# Nanobody mutations at a strand and helix of an SgcJ/EcaC family oxidoreductase

A glutamate on one of the target's strands is the landmark of this site, which also takes in a neighbouring helix and nearby loops. The target is a bacterial SgcJ/EcaC family oxidoreductase, possibly a single domain of it, and the binder is a nanobody, numbered sequentially along its chain. All structures and effects on binding here came from prediction, not from laboratory measurement.

Target sequence: MAVEKLYDDAWNQGDAGMLSSFFTPDAVIINPHGEVVEGRDEFKDLMGSLFLSRFKGSIHESKILRIHFLQGGVAVVDGEATVTEMSEQGDRSVTVVRFTDVMVKDSGRWLISDTRAYVFAPNQQS

Starting nanobody: QVQLQESGGGLVQAGGSLRLSCAASGSIGKVKMMGWYRQAPGKQRELVAHSPDEDRKFYADSVKGRFTISRDNAKNTVYLQMNSLKPEDTAVYYCNALVKRENGVLKIYWGQGTQVTVSS

Modelled complex:
Amino acid sequence: MAVEKLYDDAWNQGDAGMLSSFFTPDAVIINPHGEVVEGRDEFKDLMGSLFLSRFKGSIHESKILRIHFLQGGVAVVDGEATVTEMSEQGDRSVTVVRFTDVMVKDSGRWLISDTRAYVFAPNQQS
Amino acid sequence: QVQLQESGGGLVQAGGSLRLSCAASGSIGKVKMMGWYRQAPGKQRELVAHSPDEDRKFYADSVKGRFTISRDNAKNTVYLQMNSLKPEDTAVYYCNALVKRENGVLKIYWGQGTQVTVSS
């Protein structure tokens, strides 16, 4: 789906305005730590700050694993995202997360109304 | 609710120094990140410096080596030491704070701003 490539491009350019434009105005984003961002404008402010700091120069790569179309212009999208960060010392850090997006079609355009990013539970050792 | 109060702005000659302060008060919650932004007339608001956690500090390229951000986490206060000021640093400076509320919701709060004017 072209939206995931455009999303990666916006992230990789550090463009919080473009990145946030893929969300509905009242979108809800939950990260793997259970932290919640409510609203497209709040997300734009957060990501704008991170693109100047933690995520400066980072690379976001996503792939779609499943798309499930529902009635009424709604889709549930499962995917995987990889974020590669470089420390100021040049150390490379790679984070892999799963995500599930609820997307809605609005005026011919698919927008993300909800994002849940998560990791699977770790193996337990006895 | 969280309230942010900036102080320390004013008029200074080029080459001079100012120290800005911003204290967060009010809500029960964890202040995760504090930062400084500025907006010059006719321009978009831009990041100056921020501390995305207790130990890390990040700066816009235009202020690296001249400005220093610091935090007093016990007081939920952030400071911006501005040295070697230039006329192009003239702007309204805003503090912000990212707060994690009890239900895990992140909220960004902004101060009202303080004017910094650097004369040549």
């Amino acid at each position: 789906m072209a939206v995931e490539k455009l999303y990666d491009d916006a992230w990789n350019q550090g463009d919080a305005g473009m990145l946030s434009s893929f969300f509905t105005p009242d979108a809800v984003i939950i990260n793997p730590h259970g932290e919640v961002v409510e609203g497209r404008d709040e997300f734009k402010d957060l990501m704008g700050s991170l693109f100047l700091s933690r995520f400066k120069g980072s690379i976001h790569e996503s792939k779609i694993l499943r798309i499930h179309f529902l009635q009424g212009g709604v889709a549930v999208v499962d995917g995987e995202a990889t974020v590669t960060e470089m420390s100021e010392q040049g150390d490379r850090s790679v984070t892999v997360v799963r995500f599930t997006d609820v997307m809605v079609k609005d005026s011919g355009r698919w927008l993300i109304s909800d994002t849940r990013a998560y990791v699977f539970a770790p193996n337990q050792q006895s | 609710q969280v309230q942010l109060q900036e102080s320390g702005g004013g008029l200074v000659q080029a080459g001079g120094s100012l120290r800005l302060s911003c204290a967060a008060s009010g809500s029960i919650g964890k202040v995760k990140m504090m930062g400084w932004y500025r907006q010059a007339p006719g321009k978009q608001r831009e990041l100056v410096a921020h501390s995305p956690d207790e130990d890390r500090k990040f700066y816009a390229d235009s202020v690296k080596g001249r400005f220093t951000i610091s935090r007093d986490n016990a007081k939920n206060t952030v400071y911006l030491q501005m040295n070697s000021l230039k006329p192009e640093d003239t702007a309204v400076y805003y503090c912000n704070a990212l707060v994690k509320r009890e239900n895990g919701v992140l909220k960004i709060y902004w101060g009202q701003g303080t004017q910094v004017t650097v004369s040549s």

Initially, nanobody Lys32 and Lys100 formed salt bridges with that glutamate, Glu35. CDR3 made backbone hydrogen bonds to target Val36 and reached the helix at Glu42, Asp45 and Leu46, while CDR2 and the framework met target Ser49, Leu52 and Ser53. Each variant was made from, and compared with, the best design so far. All mutations were in the nanobody.

## Glycine 104 to arginine

Mutating glycine 104 to arginine in CDR3 was expected to enhance affinity, and the change was kept. The backbone hydrogen bond to target Val36 remained, while the new side chain plausibly added grip by packing against Gly34 and hydrogen bonding to the His33 backbone.

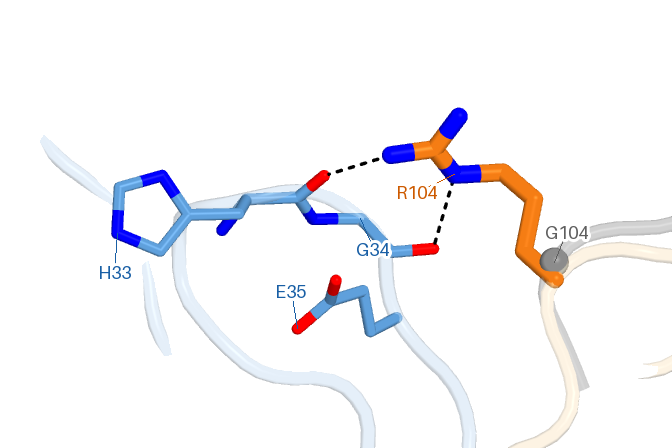
Glycine 104 to arginine near target His33, Gly34 and Glu35, with the old side chain gray, the new one orange and target residues blue. The close-ups each come from a single predicted structure, whose polar contacts are dashed; the text counts only contacts that most of the models share.

## Leucine 106 to lysine, lysine 107 to histidine

Changing leucine 106 to lysine and lysine 107 to histidine was predicted to be severely damaging, and both were dropped. Leu106 had lain against target Glu35 and bonded to the Val36 backbone, and Lys107 had paired with Glu42. The variant could not be placed reliably, and either CDR3 mutation could have been responsible.

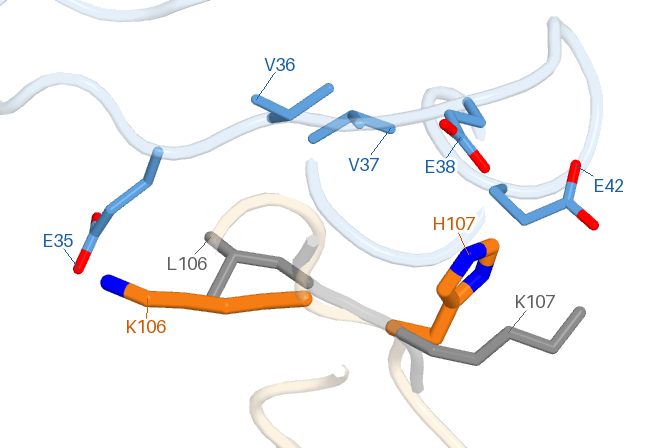
Leucine 106 to lysine and lysine 107 to histidine, overlaid on the earlier pose near target Glu35, Val36 and Glu42.

## Leucine 106 to isoleucine

Leucine 106 to isoleucine was expected to help and was carried forward. Isoleucine preserved the contacts with target Glu35 and Val36 and also reached Val37, although nanobody Lys100 lost its salt bridge to Glu35. Beta-branched side chains favor extended backbones, which may suit this strand pairing.

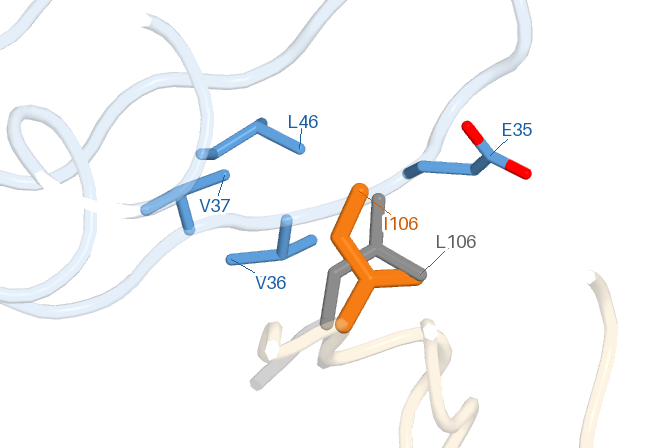
Leucine 106 to isoleucine beside target Glu35, Val36 and Val37.

## Phenylalanine 58 to isoleucine, valine 105 to arginine

Together, phenylalanine 58 to isoleucine and valine 105 to arginine were predicted to be advantageous, and both stayed. In CDR3, Arg105 gave up valine's packing on target Val36 but formed salt bridges with Glu38 and Glu42. In CDR2, Ile58 only grazed Glu88, where phenylalanine had packed. The charge pairing is an appealing explanation, but it was not tested alone.

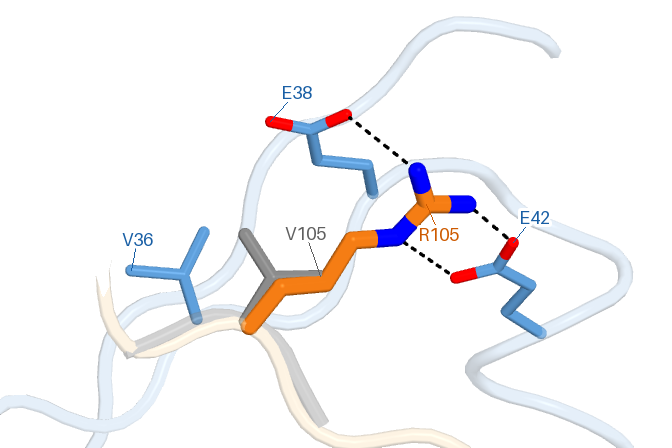
Valine 105 to arginine with target Val36, Glu38 and Glu42.

## Aspartate 55 to threonine

Aspartate 55 to threonine was predicted to be tolerated, without gain, and was not kept. Neither side chain at this CDR2 position made lasting contact with the target.

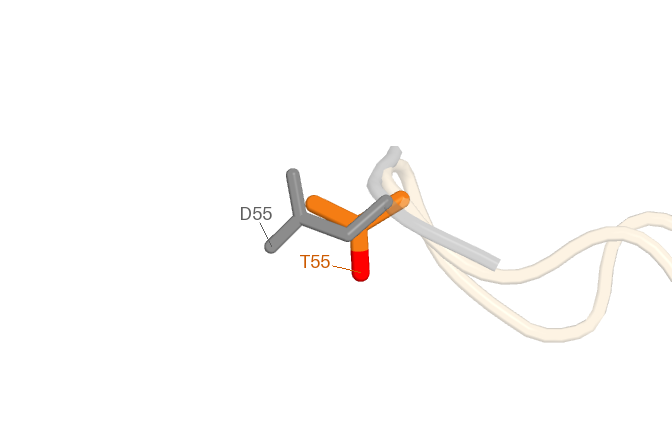
Aspartate 55 to threonine, with no target residue close enough to draw.

## Lysine 32 to asparagine, lysine 57 to isoleucine, arginine 104 to asparagine, isoleucine 108 to leucine

Combining lysine 32 to asparagine, lysine 57 to isoleucine, arginine 104 to asparagine and isoleucine 108 to leucine was expected to enhance affinity, giving a new best design so far. CDR1 position 32 lost its salt bridge to target Glu35, Ile57 brushed Glu88, and Asn104 retained arginine's contacts with Gly34 and Val36. Packing at 108 moved from target Leu46 and Ser49 to Asp45.

Elsewhere, nanobody Tyr37 and Tyr59 gained hydrogen bonds to Ser49 and Glu88 respectively, and nanobody Leu47 replaced Arg45 against target Leu52. No single mutation could be credited.

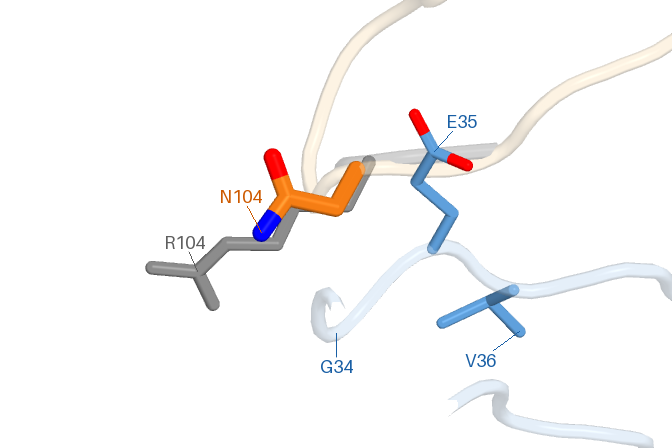
Arginine 104 to asparagine near target Gly34, Glu35 and Val36.

## Asparagine 32 to leucine, isoleucine 106 to leucine

Asparagine 32 to leucine with isoleucine 106 to leucine was expected to hurt, and the pair was set aside. Leu32 just reached target Glu35, Leu106 made the same contacts as isoleucine, and nanobody Lys64 gained a salt bridge to Glu88. These contacts did not explain the loss, though it agreed with the earlier preference for isoleucine at 106.

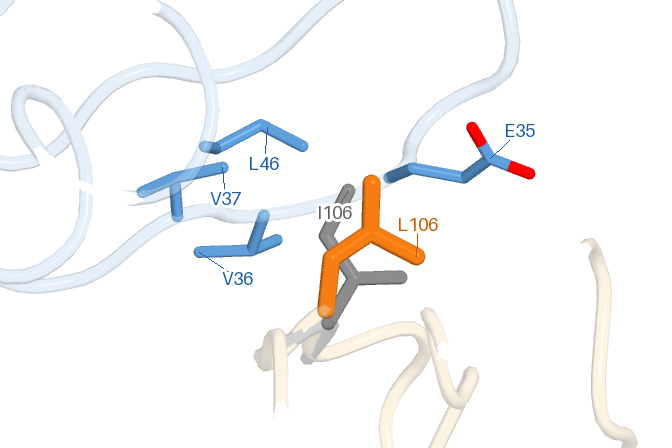
Isoleucine 106 to leucine beside target Glu35, Val36 and Val37.

## Leucine 108 to arginine

Leucine 108 to arginine was expected to reduce affinity sharply and was discarded. Leucine had rested against target Asp45, but despite that nearby negative charge, the arginine variant yielded no dependable pose. This stretch of helix, which includes Leu46, probably needs compact nonpolar cover.

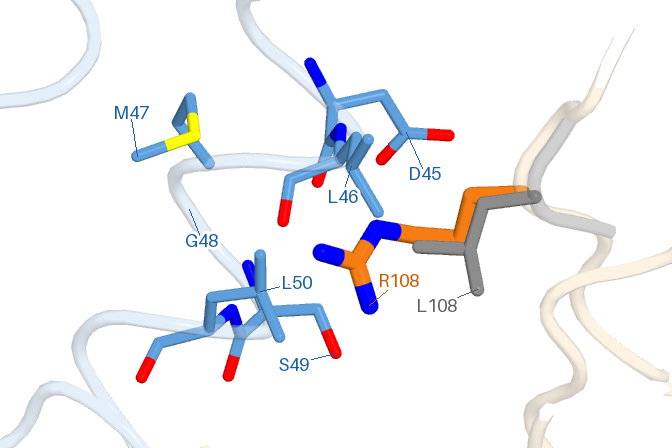
Leucine 108 to arginine, overlaid on the earlier pose near target Asp45, Leu46 and Ser49.

## Asparagine 32 to leucine, proline 52 to leucine

Pairing asparagine 32 to leucine with proline 52 to leucine was predicted to be advantageous, and both were adopted. Leu32 again only skimmed target Glu35. In CDR2, nanobody Leu52 packed against target Arg54, where proline had made no stable contact. That packing may have contributed, but neither mutation was isolated.

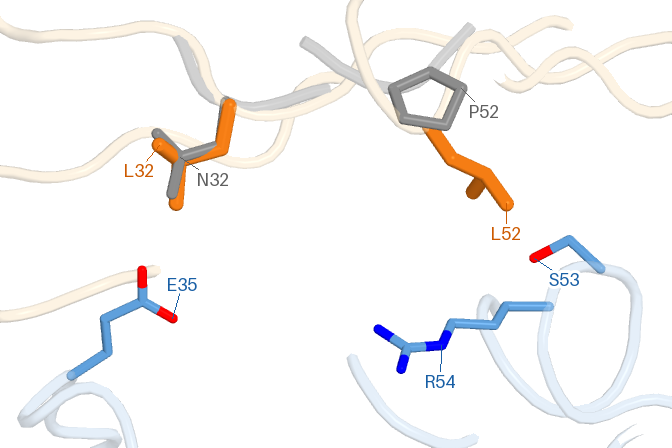
Proline 52 to leucine and asparagine 32 to leucine with target Glu35, Ser53 and Arg54.

## Arginine 56 to serine, isoleucine 106 to arginine

Arginine 56 to serine plus isoleucine 106 to arginine was predicted to be highly damaging and was rejected. No credible pose emerged. CDR2 Arg56 had paired with target Glu85, despite lying near the like-charged Arg54, and Ile106 had packed on Glu35 and Val37. As with lysine, a positive charge at 106 may have fitted poorly, though the second mutation clouded the cause.

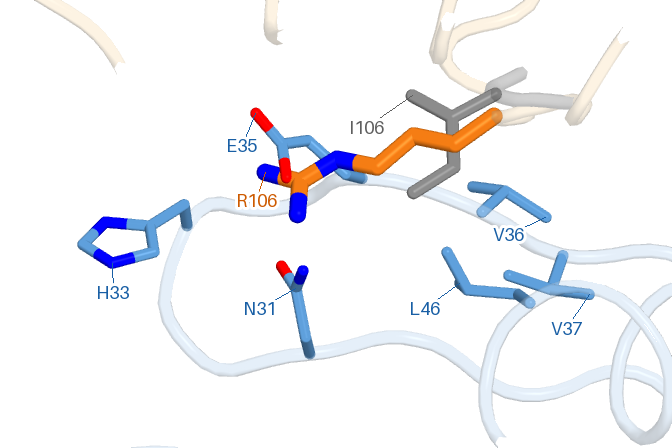
Isoleucine 106 to arginine, overlaid on the earlier pose near target Glu35, Val37 and Leu46.

## Leucine 98 to glycine

Leucine 98 to glycine in CDR3 was expected to hurt badly, so leucine stayed. Its packing against target Leu46 vanished, as did that of nanobody Lys100 on Glu35 and Ile106 on Val37. Leu98 seemed both to cover the helix and to support the loop.

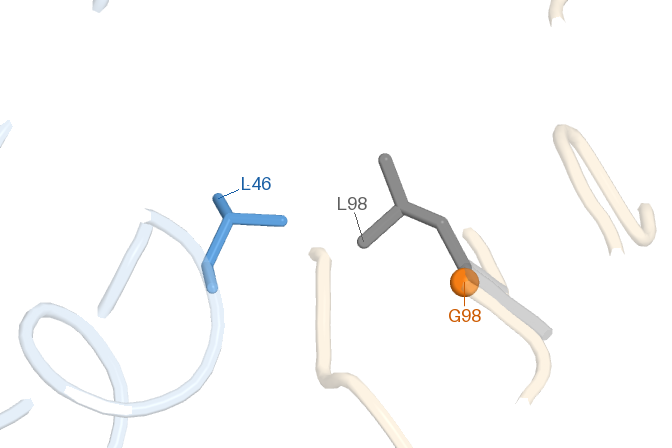
Leucine 98 to glycine beside target Leu46.

## Asparagine 103 to methionine

Asparagine 103 to methionine was expected to leave affinity about unchanged and was not retained. Both residues at this CDR3 position made only glancing contact with target Val36.

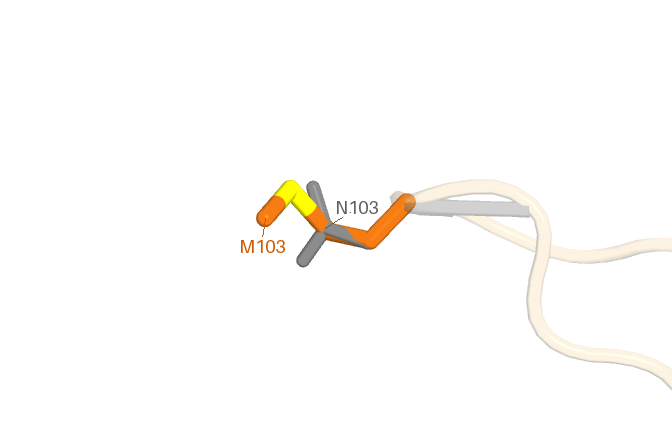
Asparagine 103 to methionine, with no target residue within drawing range.

## Leucine 108 to serine

Leucine 108 to serine was predicted to be very damaging and was dropped. Leucine had packed against target Asp45 and Leu46, which serine scarcely reached. Hydrogen bonds from nanobody Tyr37 and Asn96 to Ser49, and from Trp110 to Asp45, also disappeared. Nonpolar bulk here apparently seated the helix for those bonds.

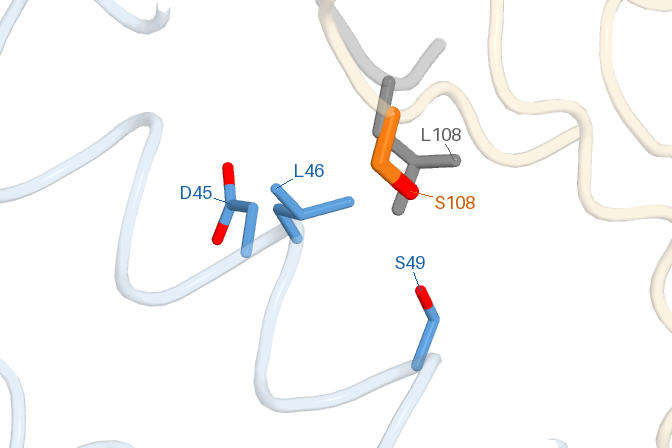
Leucine 108 to serine with target Asp45, Leu46 and Ser49.

## Tyrosine 59 to asparagine

Tyrosine 59 to asparagine in CDR2 was predicted to be tolerated but was not carried forward. Either residue merely brushed target Glu88, so the ring probably contributed little.

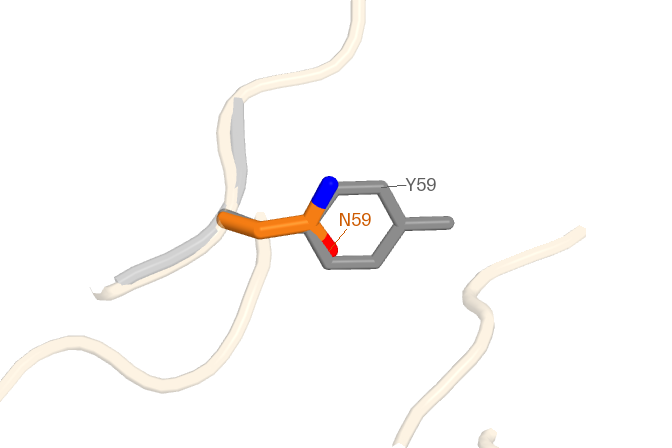
Tyrosine 59 to asparagine, with no target residue near enough to show.

## Methionine 33 to tryptophan, leucine 52 to aspartate

Methionine 33 to tryptophan with leucine 52 to aspartate was predicted to be roughly neutral, and neither was kept. In CDR1, Trp33 added target Leu46 to methionine's contact with Leu50, while Asp52 lost the packing on Arg54 and formed no salt bridge. The effects may have cancelled, or both may have been small.

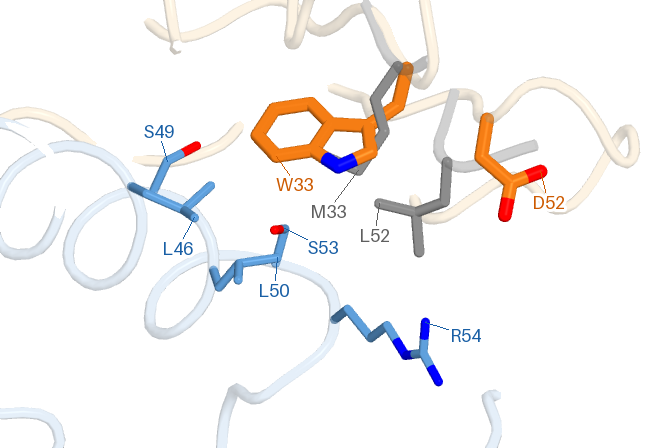
Methionine 33 to tryptophan and leucine 52 to aspartate near target Leu46, Leu50 and Arg54.

## Asparagine 104 to glutamine

Asparagine 104 to glutamine was expected neither to help nor to hurt, and asparagine remained. Both bonded to target Val36 through the backbone, which needs no particular side chain.

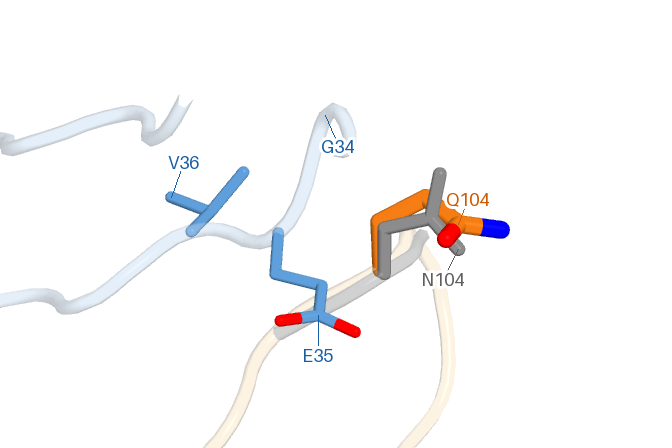
Asparagine 104 to glutamine near target Gly34, Glu35 and Val36.

## Leucine 98 to glutamate, isoleucine 106 to serine

Leucine 98 to glutamate alongside isoleucine 106 to serine was expected to reduce affinity, and both were rejected. Glu98 still packed on target Leu46 but brought negative charge near Glu35. Ser106 kept its backbone bond but lost its packing on Glu35 and Val37. Nanobody Leu32 gained packing on Glu35, but Lys100 lost hold of it, and Arg105 lost its bridge to Glu42. Repulsion and lost bulk were both plausible causes.

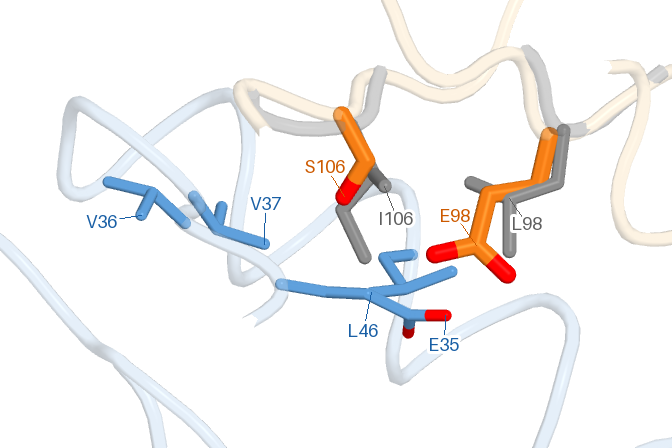
Isoleucine 106 to serine and leucine 98 to glutamate with target Glu35, Val37 and Leu46.

## The final design and what the target wants

The best design overall was the variant that introduced leucines at 32 and 52 together. It also carried Ile57, Ile58, Asn104, Arg105, Ile106 and Leu108, and was expected to enhance affinity greatly over the start, with a confidently modelled interface.

Final nanobody: QVQLQESGGGLVQAGGSLRLSCAASGSIGKVLMMGWYRQAPGKQRELVAHSLDEDRIIYADSVKGRFTISRDNAKNTVYLQMNSLKPEDTAVYYCNALVKRENNRIKLYWGQGTQVTVSS

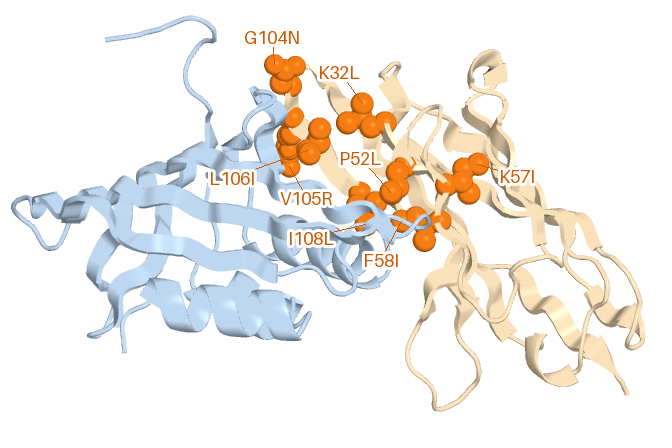
The final complex, with the target pale blue, the nanobody pale orange and side chains that differ from the start as orange spheres.

The predictions favored a CDR3 that pairs with target Val36 through the backbone at 104 and 106, with isoleucine at 106 against Glu35 and Val37. They favored leucines at nanobody 98 and 108 over target Leu46 and Asp45, surrounded by hydrogen bonds from Tyr37, Asn96 and Trp110. Positive side chains at 100, 105 and 107 complemented target Glu35, Glu38 and Glu42, while nanobody positions 55, 59 and 103 tolerated the changes tried.

The predictions argued most clearly against removing the side chain at 98 or placing a small polar or long charged residue at 108. On evidence from paired mutations only, they also disfavored an acid at 98 and charged or small polar residues at 106.